Student: Holo-[acyl-carrier-protein] synthase, a bacterial enzyme, offers a binder a mixed surface: a greasy patch, positive and negative side chains close by, and a loop whose exposed backbone wants polar partners. How does one nanobody satisfy all three? Here are the two chains, each numbered straight along its sequence rather than by an antibody scheme.
Target: MAVIGVGIDVCDLDRFAASMERTPGLRDRLFTPAEAARPLASLAARFAAKEALAKALGAPAGLAWHDAEVFSEESGRPRFDLRGTVRARADQLGVVHVHVSLSHDAGIASAVVVLES
Starting nanobody: QVQLQESGGGLVQAGGSLRLSCAVSGIPDNYVIMYWYRQAPGKQRELVAIIFPFGSIKYADSAKGRFTISRDNTKNTVYLQMDNLKPEDTAVYYCNASYDADTYWGQGTQVTVSS

The predicted pose of the binder on its target:
């Protein structure tokens, strides 16, 4: 097994909040219904995760935000459910495992994604 | 209707600078990934730079240290500042937008760098 890609991203919570307030409908465009009900800091971390995932996949054009859903396992561990455009790109690269870690502290949400064959 | 319009290309001597612009219309918000690509005669189109919705940036190796991508959300415009231009930078430069699952291309602007 080999690392295929790594991505990291950060998201300022105040800037994220301002964007959500300024642009009605942005929450639903960026997040699936299952994701959208979460608190703002959790959403900021999930958006950072989606950007980190895109970077790890080589930042191809045409990825849909809804095709990379973040959910929590019973343990509380975050996971990606990849579908559609994102699944297709992951398959093209031979990705078998996707690892994600989320954090938020000091007004910053952050995410790291590791793609493994 | 999404439209992308590049401008700012032209003829410049080696070592010179150009600033390309990509005006974007028809996208209801600014949460779109924007790309610059270029295509030299007889070559495949290659990535130059990417700017993500929250300002994260990625450059191709050929662009690092010389090119700067930026965006002005008040004008819905993405820029590529190209400094220290070399003859091998001669190409048609295209902007590209990834909005949701859809992608959109501009018509391209010619950059010619003379020695």
């Amino acid at each position: 097994m080999a690392v295929i890609g790594v991505g990291i991203d950060v998201c300022d919570l105040d800037r994220f909040a301002a964007s959500m307030e300024r642009t009605p409908g942005l929450r639903d465009r960026l997040f699936t219904p299952a994701e959208a009900a979460r608190p703002l800091a959790s959403l900021a971390a999930r958006f950072a995760a989606k950007e980190a995932l895109a970077k790890a996949l080589g930042a191809p054009a045409g990825l849909a935000w809804h095709d990379a859903e973040v959910f929590s396992e019973e343990s509380g561990r975050p996971r990606f459910d990849l579908r559609g455009t994102v699944r297709a790109r992951a398959d093209q690269l031979g990705v078998v495992h996707v690892h994600v870690s989320l954090s938020h502290d000091a007004g910053i949400a952050s995410a790291v994604v590791v793609l493994e064959s | 209707q999404v439209q992308l319009q590049e401008s700012g290309g032209g003829l410049v001597q080696a070592g010179g600078s150009l600033r390309l612009s990509c005006a974007v219309s028809g996208i209801p918000d600014n949460y779109v990934i924007m790309y610059w690509y270029r295509q030299a005669p007889g070559k495949q189109r290659e990535l130059v730079a990417i700017i993500f919705p929250f300002g994260s940036i990625k450059y191709a190796d050929s662009a690092k240290g010389r090119f700067t991508i930026s965006r002005d959300n008040t004008k819905n415009t993405v820029y590529l500042q190209m400094d220290n231009l070399k003859p091998e930078d001669t190409a048609v430069y295209y902007c590209n937008a990834s909005y949701d699952a859809d992608t959109y291309w501009g018509q391209g602007t010619q950059v010619t760098v003379s020695s």

Tutor: Start with what touches what, remembering that every structure and outcome here comes from a prediction model and none has been tested in the laboratory. In CDR1, the binder's Y31 packs among the target's S19, L26, L30 and F47, while D29 forms a salt bridge with the target's R29. Y35 hydrogen-bonds to the backbone of the target's A59–A61 loop. In CDR2, F54 packs on C11, F16 and F47, and S56 hydrogen-bonds to K55. In CDR3, S98 reaches the backbone of G62, and Y99 packs on R29.

Student: Take the first design, A101Q, in CDR3. What does a longer, polar side chain do there?

Tutor: The modelled interaction gets much weaker. A101 makes only light contact with the target's G62, L63, A64 and T85, and with Q101 the model settles on no reliable docking. Those slight contacts don't explain so large a drop. The parent sequence stays as it was.

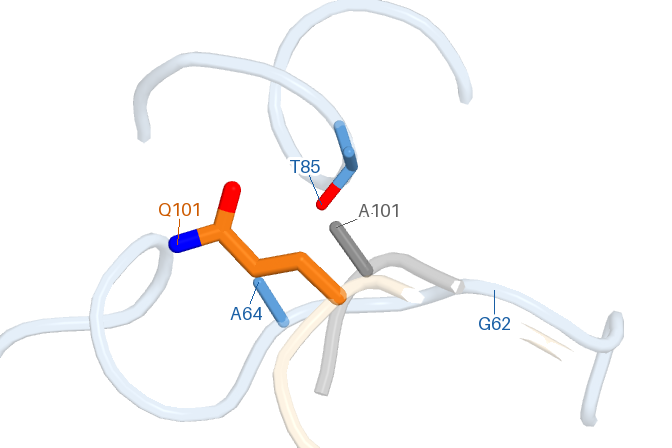
Close-up of A101Q, with the old side chain gray, the new one orange and the target's G62, A64 and T85 blue. Dashes in these pictures mark polar contacts in a single prediction; some don't hold up in repeat predictions, and the text doesn't count them.

Student: The next design is P53S + D100R, one substitution in CDR2 and one in CDR3. Does the added positive charge help?

Tutor: No, the modelled interaction again becomes much weaker, and the parent sequence is kept. P53 grazes F47, E51 and W65; D100 sits lightly against R29, G62, L63, A64 and W65. The new pair yields no dependable pose. R100 would bring positive charge near the target's R29, a plausible source of repulsion, but the two substitutions can't be separated.

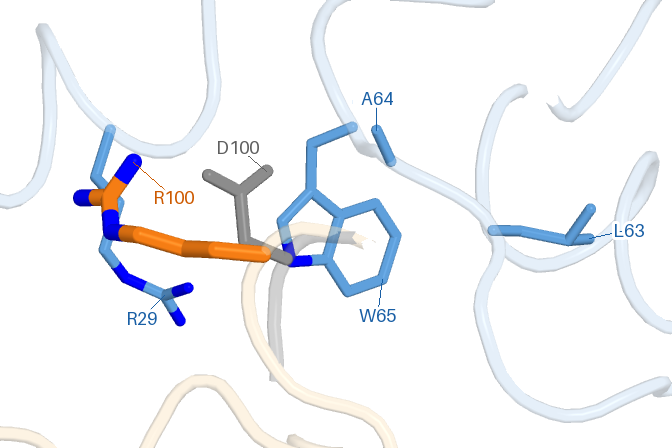
Close-up of D100R, laid onto the earlier design's pose, with the target's R29, L63, A64 and W65.

Student: Now K58Q, at the CDR2 edge. It trades a charge for a neutral polar group.

Tutor: Here the modelled interaction gets much stronger, so K58Q joins the parent sequence. The binder's K58 lightly touches the target's K55 and G58; Q58 lightly touches K55 and A59. The likely reason is charge: glutamine removes a positive group from beside the positive K55.

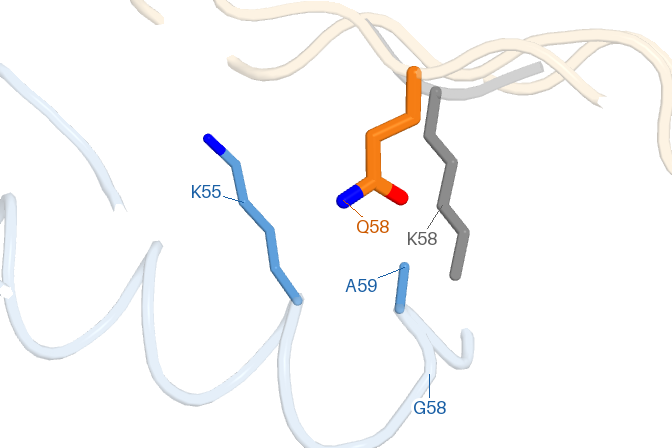
Close-up of K58Q, with the target's K55, G58 and A59.

Student: And Y99S, back in CDR3? That swaps a large aromatic for a small polar residue.

Tutor: The modelled interaction weakens, and Y99 stays. Y99 packs on the target's R29 and hydrogen-bonds to it, whereas S99 only grazes it. Nearby, D29 gains a salt bridge with R22, but Y31 loses its hydrogen bond to S19. Serine is probably too small to cover R29 as tyrosine does.

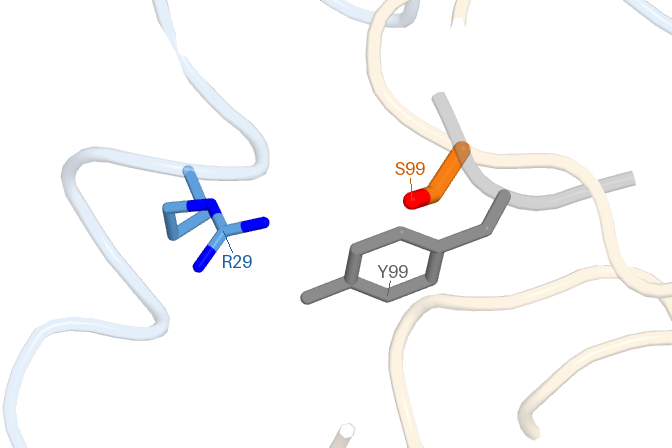
Close-up of Y99S, with the target's R29.

Student: Position 101 comes up again, this time as A101P. Does a stiffer residue suit the loop?

Tutor: Not in this parent sequence, which is retained: the modelled interaction becomes much weaker. Alanine's light contacts with G62, L63, A64 and T85 give way to an arrangement the model can't place with confidence. The contacts offer no clear reason.

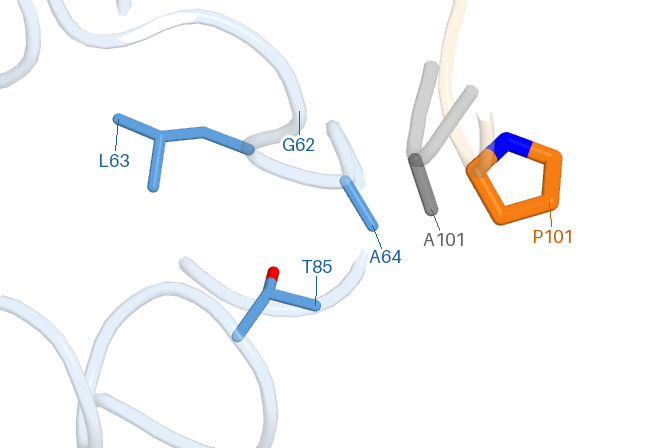
Close-up of A101P, laid onto the earlier design's pose, with the target's G62, L63, A64 and T85.

Student: What about S98N, which puts a larger polar side chain beside the target's loop?

Tutor: It leaves the modelled interaction much weaker, so S98 remains. S98 packs on A61 and hydrogen-bonds to the backbone of G62. N98 hydrogen-bonds to the backbone of both G62 and L63 and packs on G62, yet Y35 loses its bond to the backbone of A61. Perhaps the bulkier asparagine disturbs that neighbouring contact.

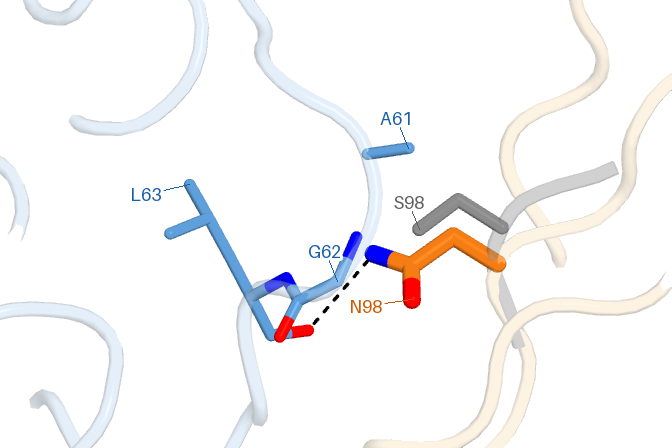
Close-up of S98N, with the target's A61, G62 and L63.

Student: Next is F54L + S98N. The same asparagine returns, now with a smaller greasy residue in CDR2.

Tutor: This time the modelled interaction gets stronger, and both substitutions are carried forward. F54 packs on C11, F16 and F47; L54 packs on D9, C11, F47, A48 and E51, and its backbone hydrogen-bonds to E51. N98 packs on G62, although Y35 still lacks its bond to A61. Since S98N alone is much weaker, L54 evidently helps when N98 is present, perhaps because its smaller side chain fits this patch better.

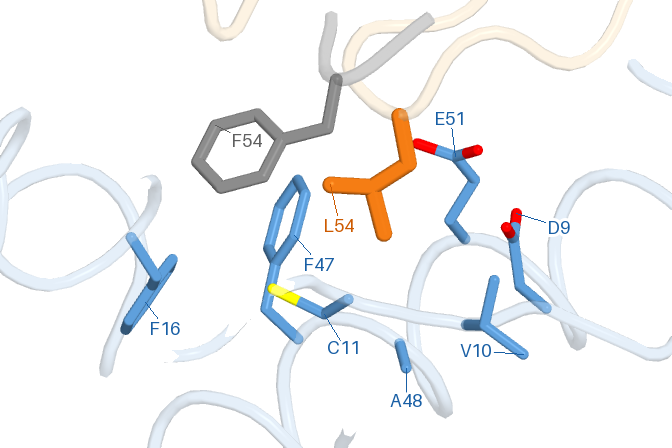
Close-up of F54L, with the target's D9, V10, C11, F16, F47, A48 and E51.

Student: With that parent sequence, does D100G cost anything? It deletes a negative charge in CDR3.

Tutor: The modelled interaction is essentially unchanged, and D100 is kept. D100 only brushes the target's R29, and G100 has no steady contact at all. N98 gains a hydrogen bond to the backbone of L63. So light a contact probably contributes little.

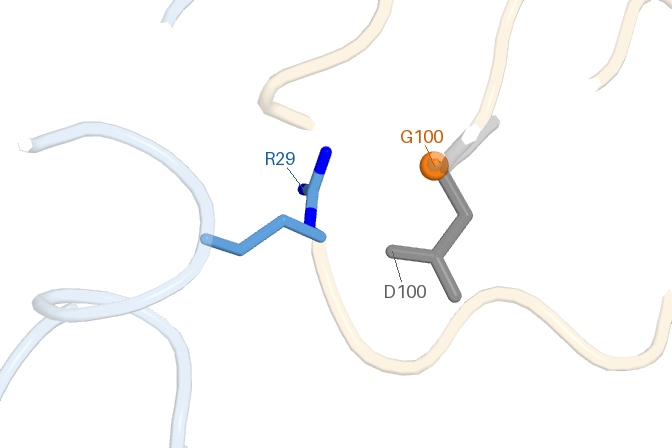
Close-up of D100G, with the target's R29.

Student: Then A101P is tried once more, in the new surroundings.

Tutor: Now it makes almost no difference to the modelled interaction, and A101 stays. Neither alanine nor proline holds steady contact with the target here, which fits the flat result. The effect of proline therefore depends on the rest of the binder, which now differs at positions 54 and 98.

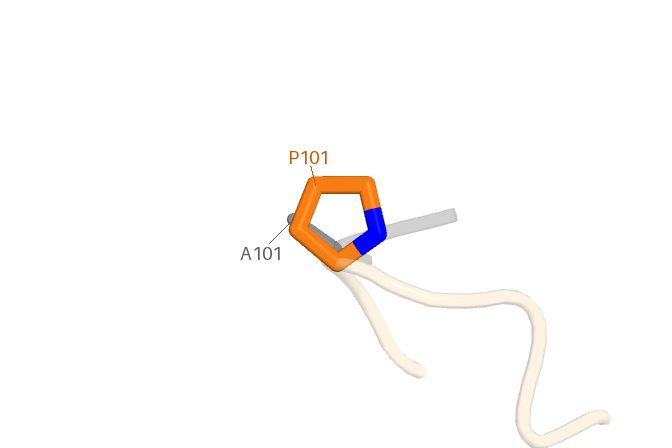
Close-up of A101P, where no target residue lies close enough to be drawn.

Student: Q58F + N98E changes both edges of the interface, adding an aromatic in CDR2 and a negative charge in CDR3. What follows?

Tutor: A much weaker modelled interaction, so neither is adopted. Q58 lightly touches K55 and A59, and N98 packs on G62; the double variant has no pose worth trusting. The contacts can't say which substitution does the damage.

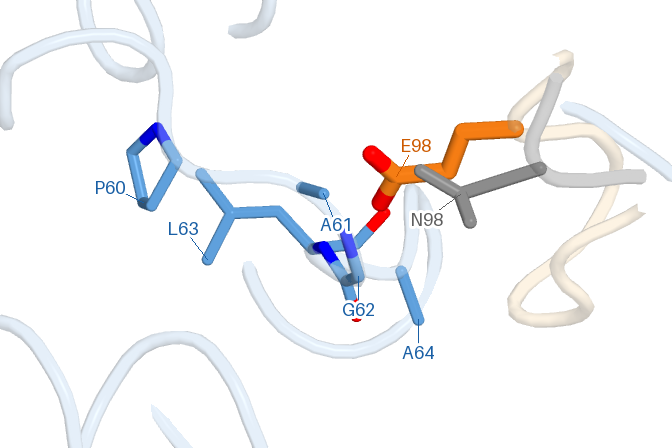
Close-up of N98E, laid onto the earlier design's pose, with the target's P60, A61, G62, L63 and A64.

Student: Suppose N98 becomes threonine instead: N98T.

Tutor: That makes the modelled interaction stronger, and T98 enters the parent sequence. N98 only packs on G62, while T98 packs there and also hydrogen-bonds to its backbone. Y35 regains its bond to the backbone of A61. Threonine, compact yet carrying a hydroxyl, plausibly suits this tight polar loop.

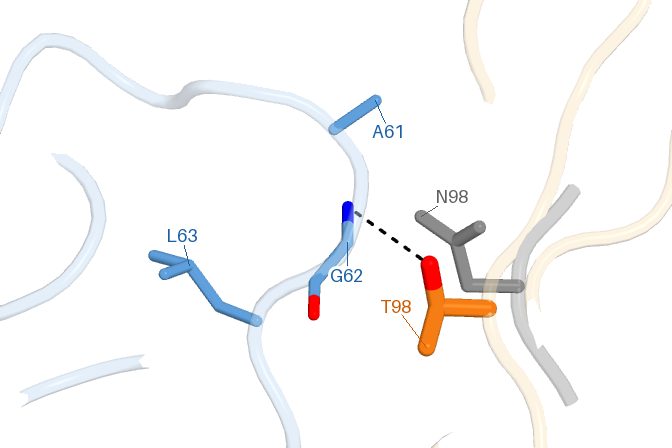
Close-up of N98T, with the target's A61, G62 and L63.

Student: Turn to CDR1 and Y31E. Could a negative charge exploit the target's R29?

Tutor: It does pair with R29, but the modelled interaction still gets much weaker, and Y31 is retained. Y31 packs on F16, S19, L26, L30 and F47 and hydrogen-bonds to S19. E31 keeps only L26 from that set, and D29 gives up its own salt bridge with R29. A charged group is probably a poor substitute for an aromatic ring in this greasy patch.

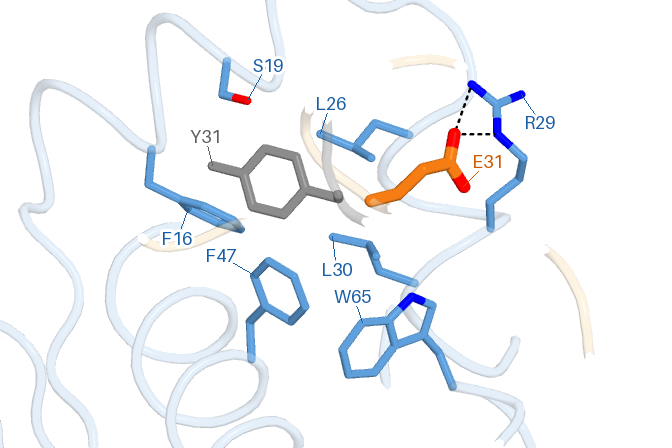
Close-up of Y31E, with the target's F16, S19, L26, R29, L30, F47 and W65.

Student: Y31D + T98S pairs a shorter acid with the original serine.

Tutor: The modelled interaction is weaker, so the parent sequence stands. D31 forms a salt bridge with R29 but packs only on L26 and L30, and D29 again loses its salt bridge. S98 still hydrogen-bonds to the backbone of G62, though it packs on A61 instead. Lost greasy contact at position 31 may contribute; the shares remain unknown.

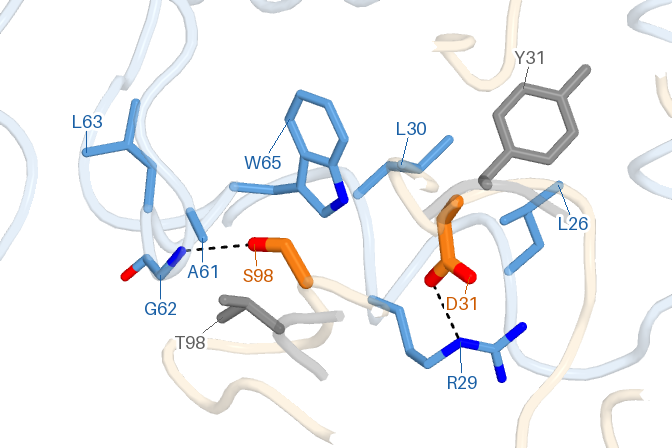
Close-up of Y31D and T98S, with the target's L26, R29, L30, A61, G62, L63 and W65.

Student: Y31F + L54F keeps position 31 aromatic and restores phenylalanine at 54. Is that gentler?

Tutor: No: the modelled interaction gets much weaker, and both are dropped. F31 keeps the packing of Y31 but loses the hydrogen bond to S19 and the backbone bonds to R29 and W65. F54 gains R15 and F16 while giving up D9, A48 and E51. Phenylalanine has no hydroxyl to replace tyrosine's, but this pair alone can't assign the loss.

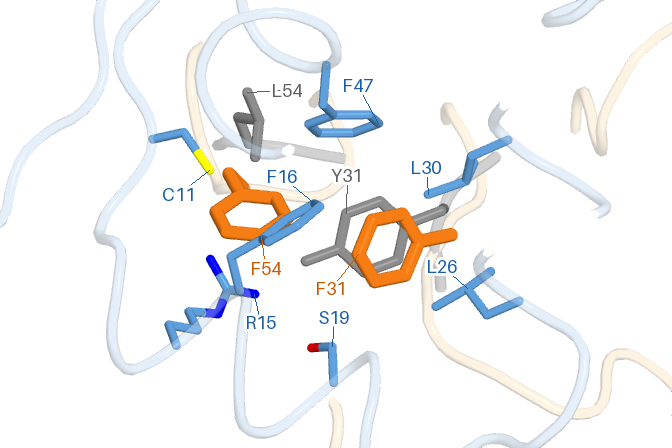
Close-up of Y31F and L54F, with the target's C11, R15, F16, S19, L26, L30 and F47.

Student: And Y31M + Y99R, flexible and greasy at one site, positive at the other?

Tutor: The modelled interaction weakens, leaving the parent sequence in place. M31 packs on L26, L30 and F47 but loses F16 and S19. R99 still packs on the target's R29, now with like charges close together. That repulsion may matter, though the two effects aren't separated.

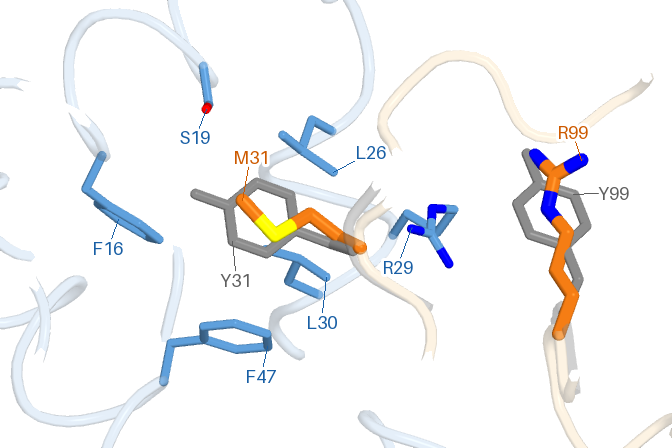
Close-up of Y31M and Y99R, with the target's F16, S19, L26, R29, L30 and F47.

Student: Finally, L54F on its own.

Tutor: The modelled interaction becomes much weaker, so L54 stays. F54 packs on F16 and F47 but loses D9, C11, A48 and E51, including the backbone hydrogen bond to E51. Y31 also loses its packing on F16. The larger ring probably fits less well here, and this one substitution is enough for a large loss.

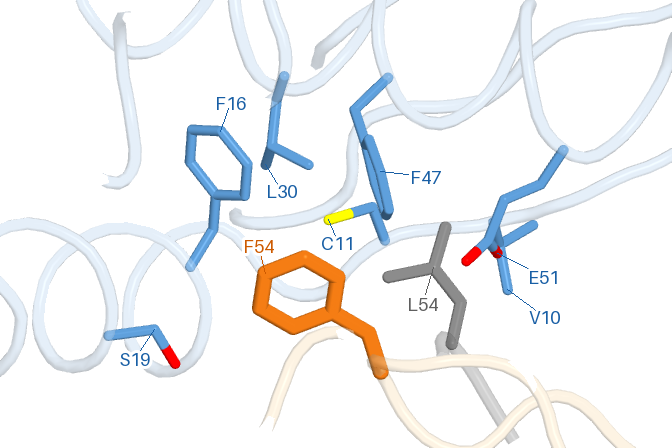
Close-up of L54F, with the target's V10, C11, F16, S19, L30, F47 and E51.

Student: So which design finishes best?

Tutor: The parent sequence carrying K58Q, F54L and S98T, whose modelled interaction is much stronger than the starting nanobody's.
Final nanobody: QVQLQESGGGLVQAGGSLRLSCAVSGIPDNYVIMYWYRQAPGKQRELVAIIFPLGSIQYADSAKGRFTISRDNTKNTVYLQMDNLKPEDTAVYYCNATYDADTYWGQGTQVTVSS

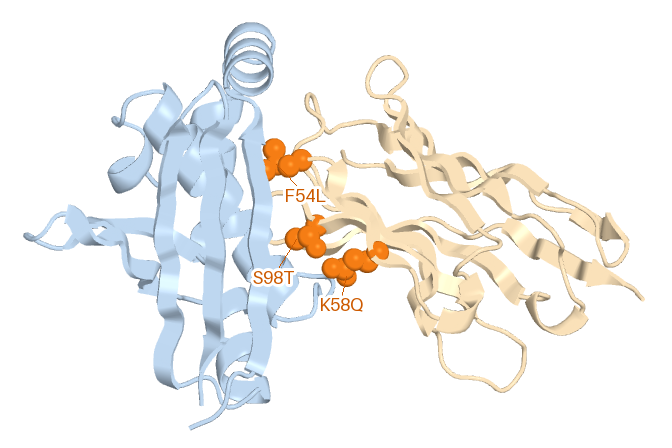
The whole final complex, target pale blue and binder pale orange, with the side chains that differ from the start as orange spheres.

Student: What does this target want from a binder, then?

Tutor: The predictions favor tyrosine at 31, where an aromatic ring fills the greasy patch and a hydroxyl meets S19. Glutamate alone is much weaker there; aspartate, phenylalanine and methionine also lose ground, but only alongside other substitutions. At 54 they favor leucine over phenylalanine, with either asparagine or threonine at 98.

Beside K55, position 58 favors neutral glutamine over lysine; phenylalanine there is tested only with N98E. Against the loop, 98 favors compact threonine over asparagine, while Y35, never varied, supplies further hydrogen bonds to the backbone. Facing R29, 99 favors tyrosine over serine, and arginine looks risky, though it is tried only with Y31M. D29 adds a salt bridge to the same R29, but it too is never varied.

Position 100 tolerates glycine, while arginine there fails only in company with P53S. Position 101 calls for caution: glutamine is much weaker in the starting nanobody, and proline's effect changes with its surroundings. Broadly, the predictions favor keeping extra positive charge away from K55 and R29, and not trading greasy packing for a lone salt bridge.